Substitutions in a minibinder against a Leeuwenhoekiella MazG domain protein

The target is the NTP pyrophosphohydrolase MazG putative catalytic core domain-containing protein from Leeuwenhoekiella.

Target sequence: METKKLLDQLLELKRRHIELINDSRNINYTCGLATNYSELMHRIADLLKTSKKALEGMHAVPETNPTEIEYNVADVIGIAIKLLPFSEMQFLDETIELLSEESSTHTKR

Starting minibinder: SREIIRFVISLLRMSIIKLEIVKGIVRYAIRYLEERLRSGGGDSREQRRRIRRAIRILRRAKRDVDFLQRRAERLIRRLERL

Backbone model:
């Protein structure tokens, strides 16, 4: 795809849905201090990592079945961390930033 | 163009699929830990505190995943009207 054609397509997306830009930039009120989708992903990942770390070492409980404990919780949370859509959210943020830059009439380049 | 809109929609749908799986894993972890607290067994006071803390953090993570999923669904609906 030619660079000019891609830029025209992104500008068309911006012209038709200015609400995408506003919706994306207004996520921090509901989800704490996250200002974009990549930050929200990192916050979710940090919460999951913290819960996983709080549970690591619990398999040493003497009167429980150690194989169930070790297999179930910390490792399963680790799988959830790997499934988070980081690349997708990074692409979304980058698309929104391009649309915001194109709306600026004062770009010096 | 319609091609870029379709690509963004497919990206959001893939994200929703991944978030549904993550949410299911988090729900499972919460249920398992709640059952472990209820059954009581050989867990020490410190271990029970760690489990309760993990549950609180997992519930917050699930809420943030729910928010993101609902927002992705709204974005898809707006894009489909184009």

All structures and binding outcomes here are computed predictions, and none comes from an experiment.

Round 1 makes Val22→Gly + Val65→Ala in the binder. Val22, in helix 1, rests against target Ala80, Leu83 and Leu84, and Val65, in helix 2, against target Ile44. The variant scores below the starting design, which remains the working design. Gly22 and Ala65 only graze target Ala80 and Ile44, so lost hydrophobic packing is the likely cost. Glycine may also loosen the helix.

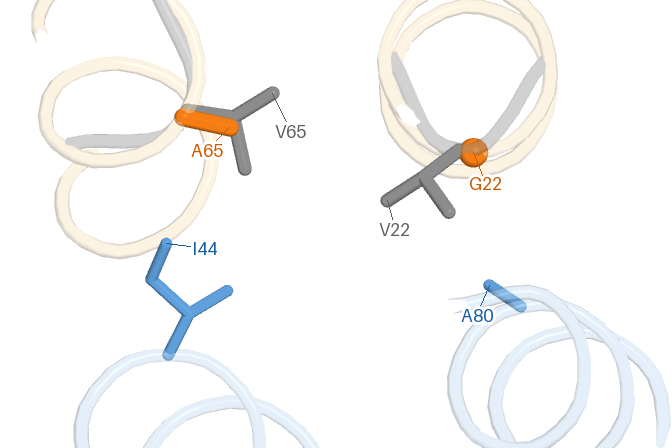
Val22→Gly + Val65→Ala, with old side chains in gray, new ones in orange, and target Ile44 and Ala80 in blue. The close-ups each come from a single predicted structure, whose polar contacts are dashed; a bond that most other predictions lack is treated as absent in the text.

Round 2 tries Leu11→Tyr + Val22→Tyr + Leu33→Met along helix 1. Leu11 touches target Glu88 and Phe91, Val22 the target's Ala80 patch, and Leu33 target Leu55 and Val73. The result is a far poorer predicted binder. It cannot be placed reliably on the target, so crowding by the tyrosines is only a guess.

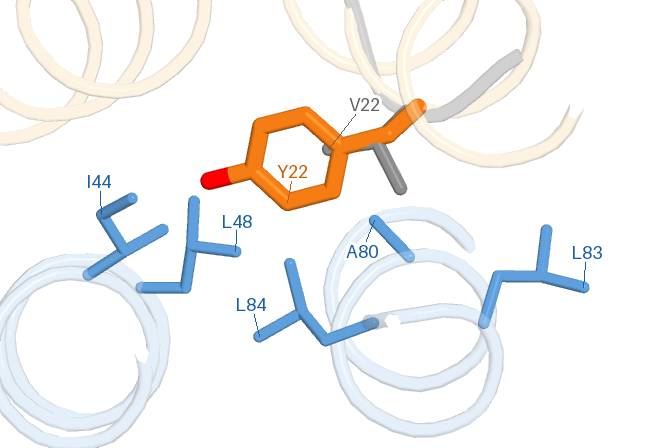
Val22→Tyr laid onto the earlier pose, near target Ala80, Leu83 and Leu84.

Round 3 is Arg50→His + Arg71→Phe in helix 2. Arg50 touches target Met58, while Arg71 forms a salt bridge with target Asp23 and hydrogen bonds to target Tyr37 and nearby backbone. The pair underperforms in silico. His50 keeps its neighbor, and Phe71 lies against target Leu13, Lys14, His17 and Tyr37. That packing may not repay the lost polar bonds.

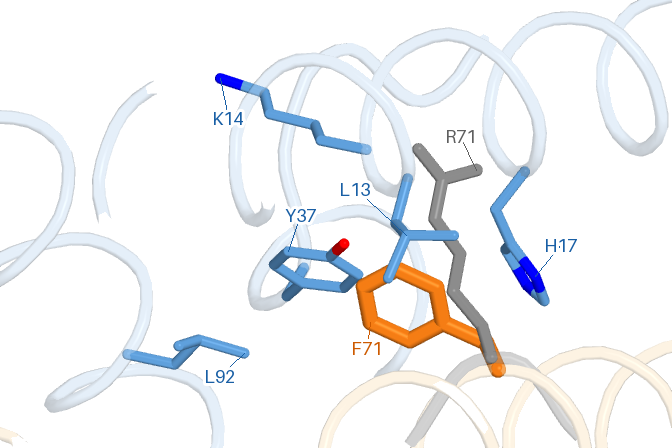
Arg71→Phe with target Leu13, Lys14, His17 and Tyr37.

Round 4 combines Lys18→Tyr + Val22→Leu. Lys18 touches target Pro85 and pairs with target Glu88, a helical turn from Val22 on the target's Ala80 patch. This comes out far behind in the prediction, with no dependable pose to explain why. Smaller and larger replacements for Val22 have now fared poorly, suggesting a close fit, though none was tested alone.

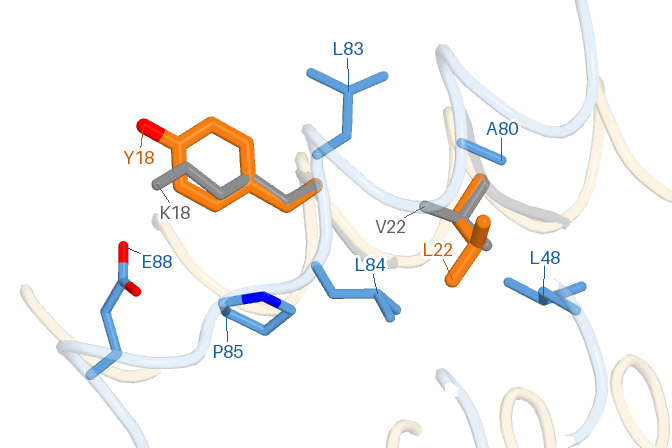
Lys18→Tyr + Val22→Leu laid onto the earlier pose, near target Ala80, Leu84, Pro85 and Glu88.

Round 5 introduces Ile5→Leu + Ala61→Ile. Ile5 brushes target Leu13, and Ala61 sits against target Leu47 and Leu48. The variant is predicted to bind more weakly. Leu5 has no stable partner, and Ile61 keeps both leucines, but the binder shifts, with Ile21 leaving target Leu83 and Asp64 leaving target Ile44. The bulkier residue at 61 may wedge the helices apart.

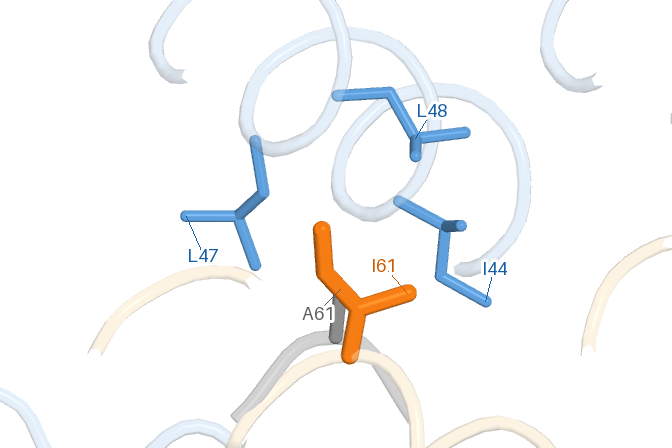
Ala61→Ile with target Ile44, Leu47 and Leu48.

Round 6 makes Leu68→Arg + Arg71→Tyr. Leu68 nestles among target Tyr37, Leu40, Met41 and Met89, and Arg71 bonds to target Asp23, Asn26 and Tyr37. It scores below the working design. Arg68 meets target Ile21 and Leu40, and Tyr71 target His17 and Leu20. Putting a charge in a hydrophobic cluster while removing a salt bridge plausibly explains the drop.

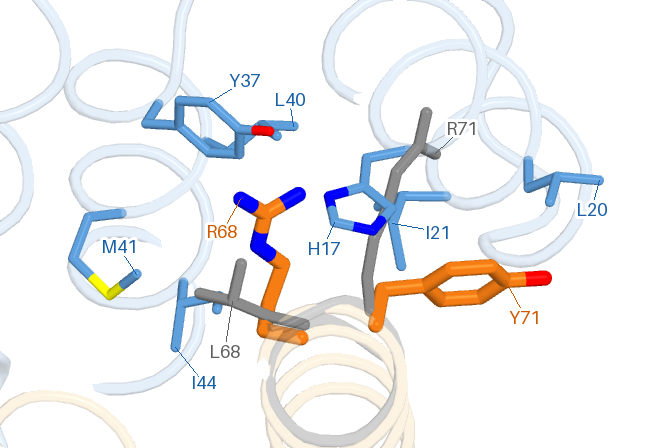
Leu68→Arg + Arg71→Tyr with target His17, Leu20, Ile21, Tyr37 and Leu40.

Round 7 tests Ser1→Arg + Ile25→Val + Arg78→Tyr. Ile25 lies on target Val76 and Ala80, whereas Ser1 only skims target Glu12, and Arg78 target Glu19 and Asp23. The set underperforms heavily in silico. Val25 keeps the same partners, Arg1 has no lasting contact, and Tyr78 grazes target Gln9. These modest changes do not explain so large a loss.

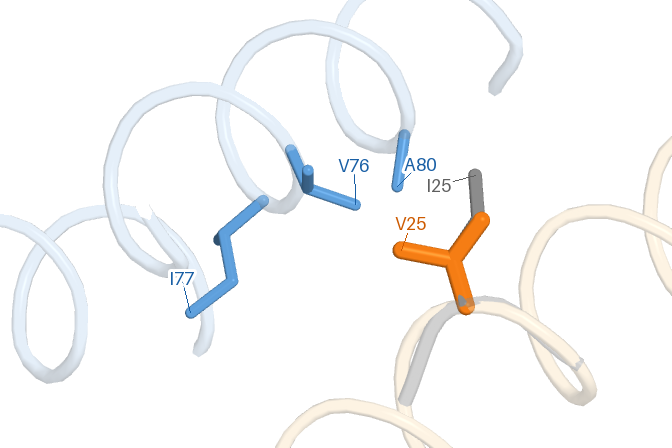
Ile25→Val with target Val76, Ile77 and Ala80.

Round 8 is Lys18→Met + Arg50→His + Asp64→Ala. Lys18 pairs with target Glu88, Arg50 touches target Met58, and Asp64 touches target Ile44. The variant scores far below the working design. His50 and Ala64 retain their neighbors, but Met18 keeps only target Pro85. The missing salt bridge is the leading suspect, consistent with round 4, although neither round isolates it.

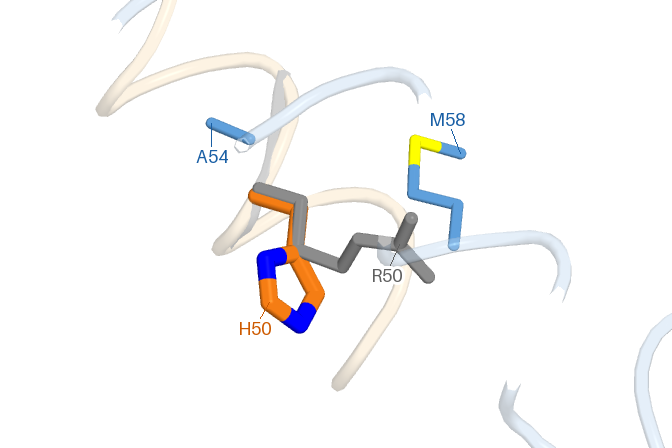
Arg50→His with target Ala54 and Met58.

Round 9 tries Leu58→Phe + Leu82→Arg. Leu58 contacts target Ser51 and Ile77, and the terminal Leu82 target His17. This is a poorer predicted binder. Phe58 adds target Leu48 and Leu55, but binder residues 47, 50 and 54 lose their hold on target Met58 or Leu55, and Arg82 finds no steady partner. The ring may lift the adjoining stretch of helix 2.

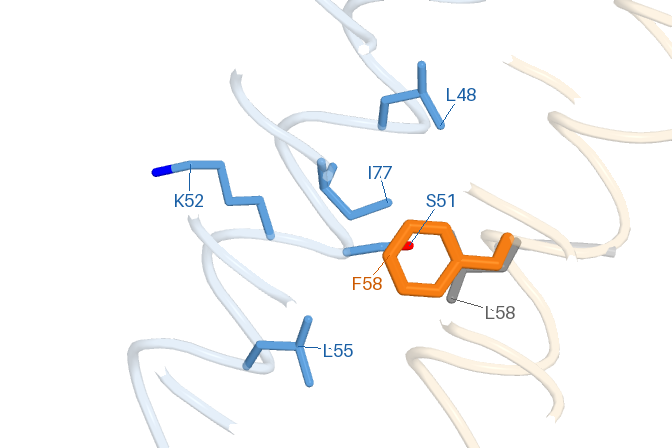
Leu58→Phe with target Leu48, Ser51, Leu55 and Ile77.

Round 10 makes Arg50→Tyr + Ala54→Ile in helix 2, where the old residues touch target Met58 and Leu55 respectively. The pair comes out ahead in the prediction and becomes the working design. Tyr50 hydrogen bonds to the backbone of the target's own Ala54 and lies against target Met58 and Val61, while Ile54 covers target Ala54 and Leu55. The pose shifts, and binder Tyr32 gains a hydrogen bond to target Glu70. Fuller coverage of this hydrophobic surface probably helps, but the credit cannot be divided.

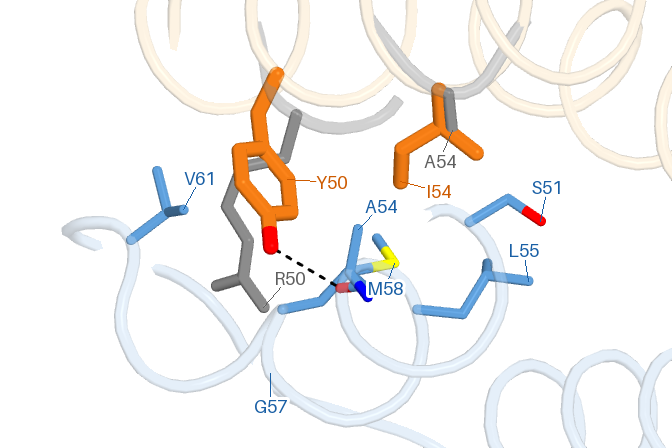
Arg50→Tyr + Ala54→Ile with target Ala54, Leu55, Met58 and Val61.

Round 11 tests Leu11→Ile + Lys18→Arg + Glu46→Arg. Leu11 touches target Glu88 and Phe91, Lys18 pairs with that glutamate, and Glu46 has no regular contact. The prediction is about level, so the working design stays. Ile11 keeps its partners, Arg18 preserves the salt bridge and bonds to the backbone of target Leu83, and Arg46 pairs with target Glu63. Either positive residue seems acceptable at 18, and the added bridge brings no evident net gain.

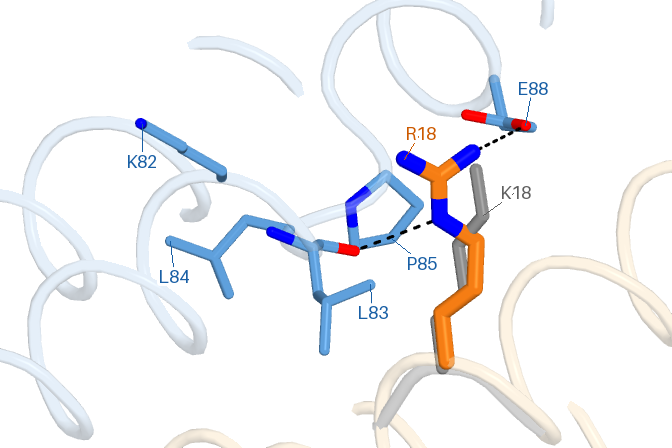
Lys18→Arg with target Leu83, Pro85 and Glu88.

Round 12 is Leu33→Asn + Ile54→Met. Both old residues touch target Leu55, and Ile54 also meets target Ala54. The variant is predicted to bind more weakly. Met54 holds the same partners, but Asn33 hardly reaches target Leu55, suggesting that a polar amide is a poor match for this nonpolar spot.

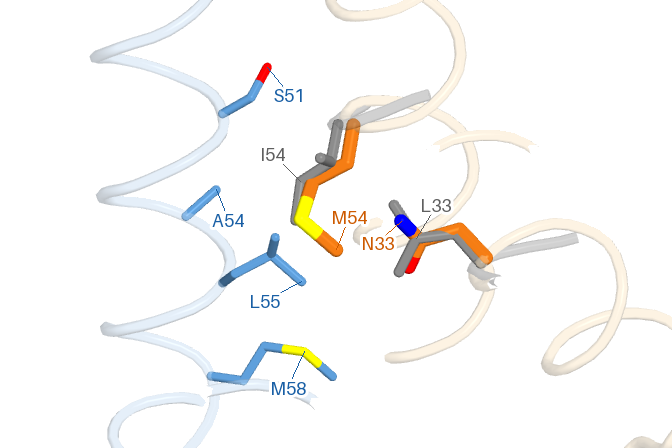
Leu33→Asn + Ile54→Met with target Ala54 and Leu55.

Round 13 introduces Ser15→Asn + Arg60→Asn. Ser15 sits against target Pro85, and Arg60 against target Leu47. The pair comes out behind in the prediction. Asn15 extends to target Glu88 and Met89, binder Lys18 slips off target Pro85, and Asn60 only brushes target Leu47. Crowding at 15 or losing arginine's long nonpolar stem could be responsible.

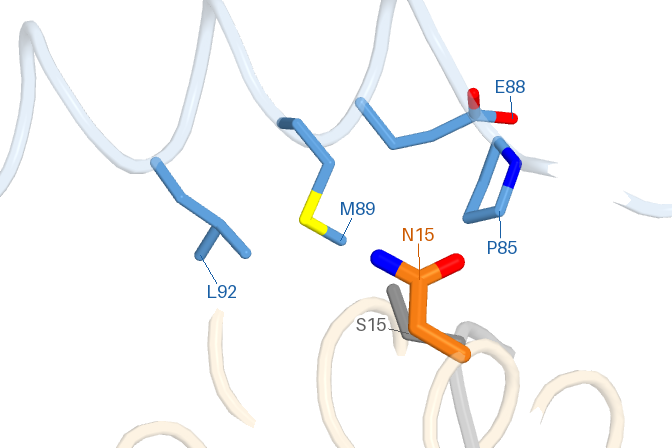
Ser15→Asn with target Pro85, Glu88 and Met89.

Round 14 combines Ile4→Phe + Tyr32→Gln + Glu46→Arg. Ile4 and Glu46 lack stable contacts in the working design, while Tyr32 touches target Ile69 and Val73 and bonds to target Glu70. The variant outperforms the working design in silico, and all three substitutions are carried forward. Phe4 settles among target Leu10, Phe91 and Thr95, Gln32 keeps target Val73, and Arg46 touches target Val61 and pairs with target Glu63. Binder Arg36 also gains a hydrogen bond to the backbone of target Asn65. Since Arg46 appeared in round 11 without a net gain, the aromatic packing is an attractive but unproven explanation.

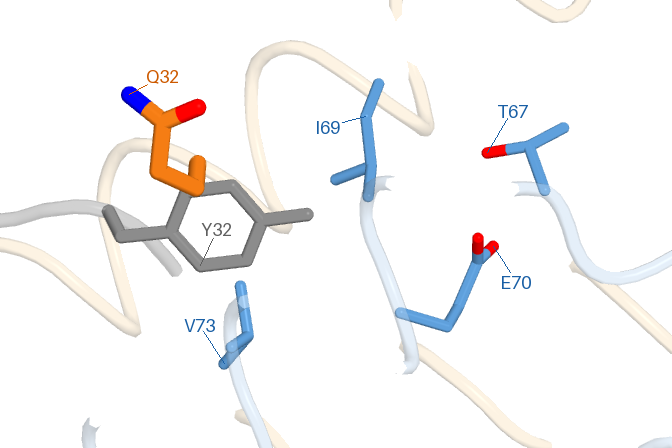
Tyr32→Gln with target Ile69, Glu70 and Val73.

Round 15 makes Tyr50→Arg + Ile57→Leu + Arg71→Leu. Tyr50 spans target Ala54, Met58 and Val61, Ile57 touches target Leu47, and Arg71 now touches only target Tyr37. This scores below the working design. Arg50 retains just target Met58, Leu57 moves to target Thr50, and Leu71 meets target His17 and Tyr37. Losing the tyrosine's packing and backbone bond probably contributes.

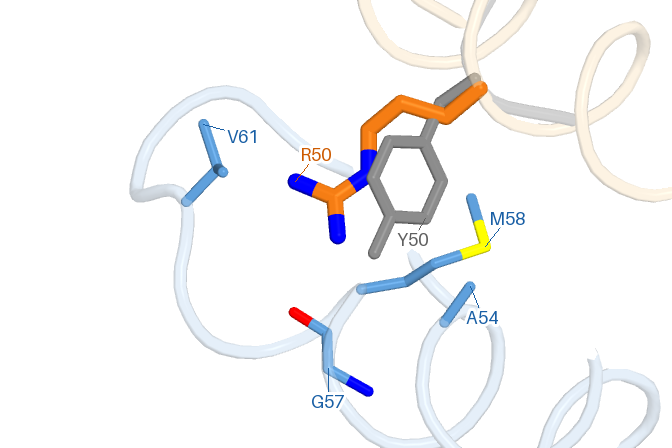
Tyr50→Arg with target Ala54, Met58 and Val61.

Round 16 tries Arg36→Tyr + Asp64→His + Leu82→Asp. Arg36 pairs with target Glu70 and bonds to target Asn65, Asp64 touches target Ile44, and Leu82 now has no settled contact. The set underperforms in silico. Tyr36 hydrogen bonds to target Glu70, His64 stays on target Ile44, and Asp82 pairs with target Lys5. These apparently fail to offset losing Arg36's salt bridge and the bonds from binder positions 36 and 50 to target backbone.

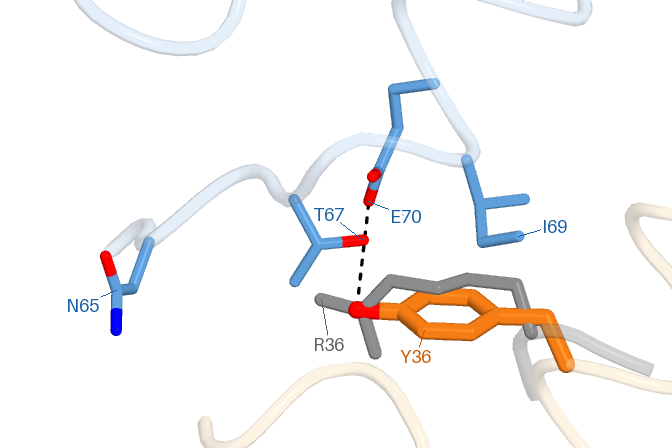
Arg36→Tyr with target Asn65, Thr67, Ile69 and Glu70.

Round 17 is Arg36→Ile + Tyr50→Asp + Ile57→Gln. Arg36 engages target Asn65, Ile69 and Glu70, Tyr50 the surface around target Met58, and Ile57 target Leu47. The variant is a poorer predicted binder. Gln57 adds a hydrogen bond to target Ser51, but Ile36 keeps only packing, Asp50 scarcely reaches target Met58, and binder Ser44 and Gln47 lose contacts with target Glu63 and Asn65. A looser hold on this loop is the likely cause.

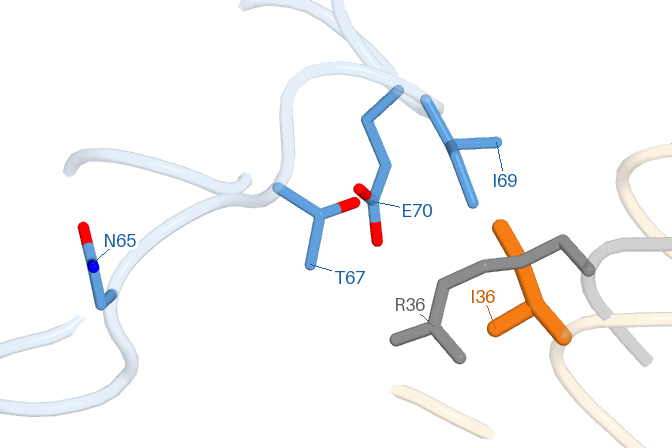
Arg36→Ile with target Asn65, Ile69 and Glu70.

The best design is that of round 14, carrying Ile4→Phe + Tyr32→Gln + Glu46→Arg + Arg50→Tyr + Ala54→Ile. It is predicted to bind far more tightly than the start, with a confidently modelled interface.

Final sequence: SREFIRFVISLLRMSIIKLEIVKGIVRYAIRQLEERLRSGGGDSRRQRRYIRRIIRILRRAKRDVDFLQRRAERLIRRLERL

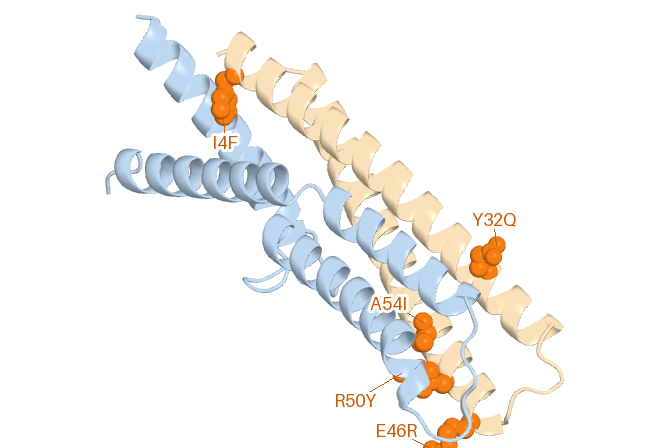
The final complex, with the target in pale blue, the binder in pale orange, and side chains that differ from the start as orange spheres.

The predictions favor a closely fitted hydrophobic face with charged partners at its edges, though every substitution was tested in company. In the center, they favor binder Val22 and Ile25 around target Ala80, Leu33 near target Val73, and Leu58, a small Ala61, Val65 and Leu68 along helix 2. Larger side chains are favored farther out: Phe4 by target Phe91, and Tyr50 and Ile54 on the stretch from target Ala54 to Val61. Positive residues suit binder positions 18 and 36, opposite target Glu88 and Glu70, with weaker evidence for 46 opposite target Glu63. The predictions disfavor variants that resize binder position 22, add bulk at 15, 58 or 61, put polar residues at 33 or 68, replace Tyr50, or remove the charge at 18, 36 or 71.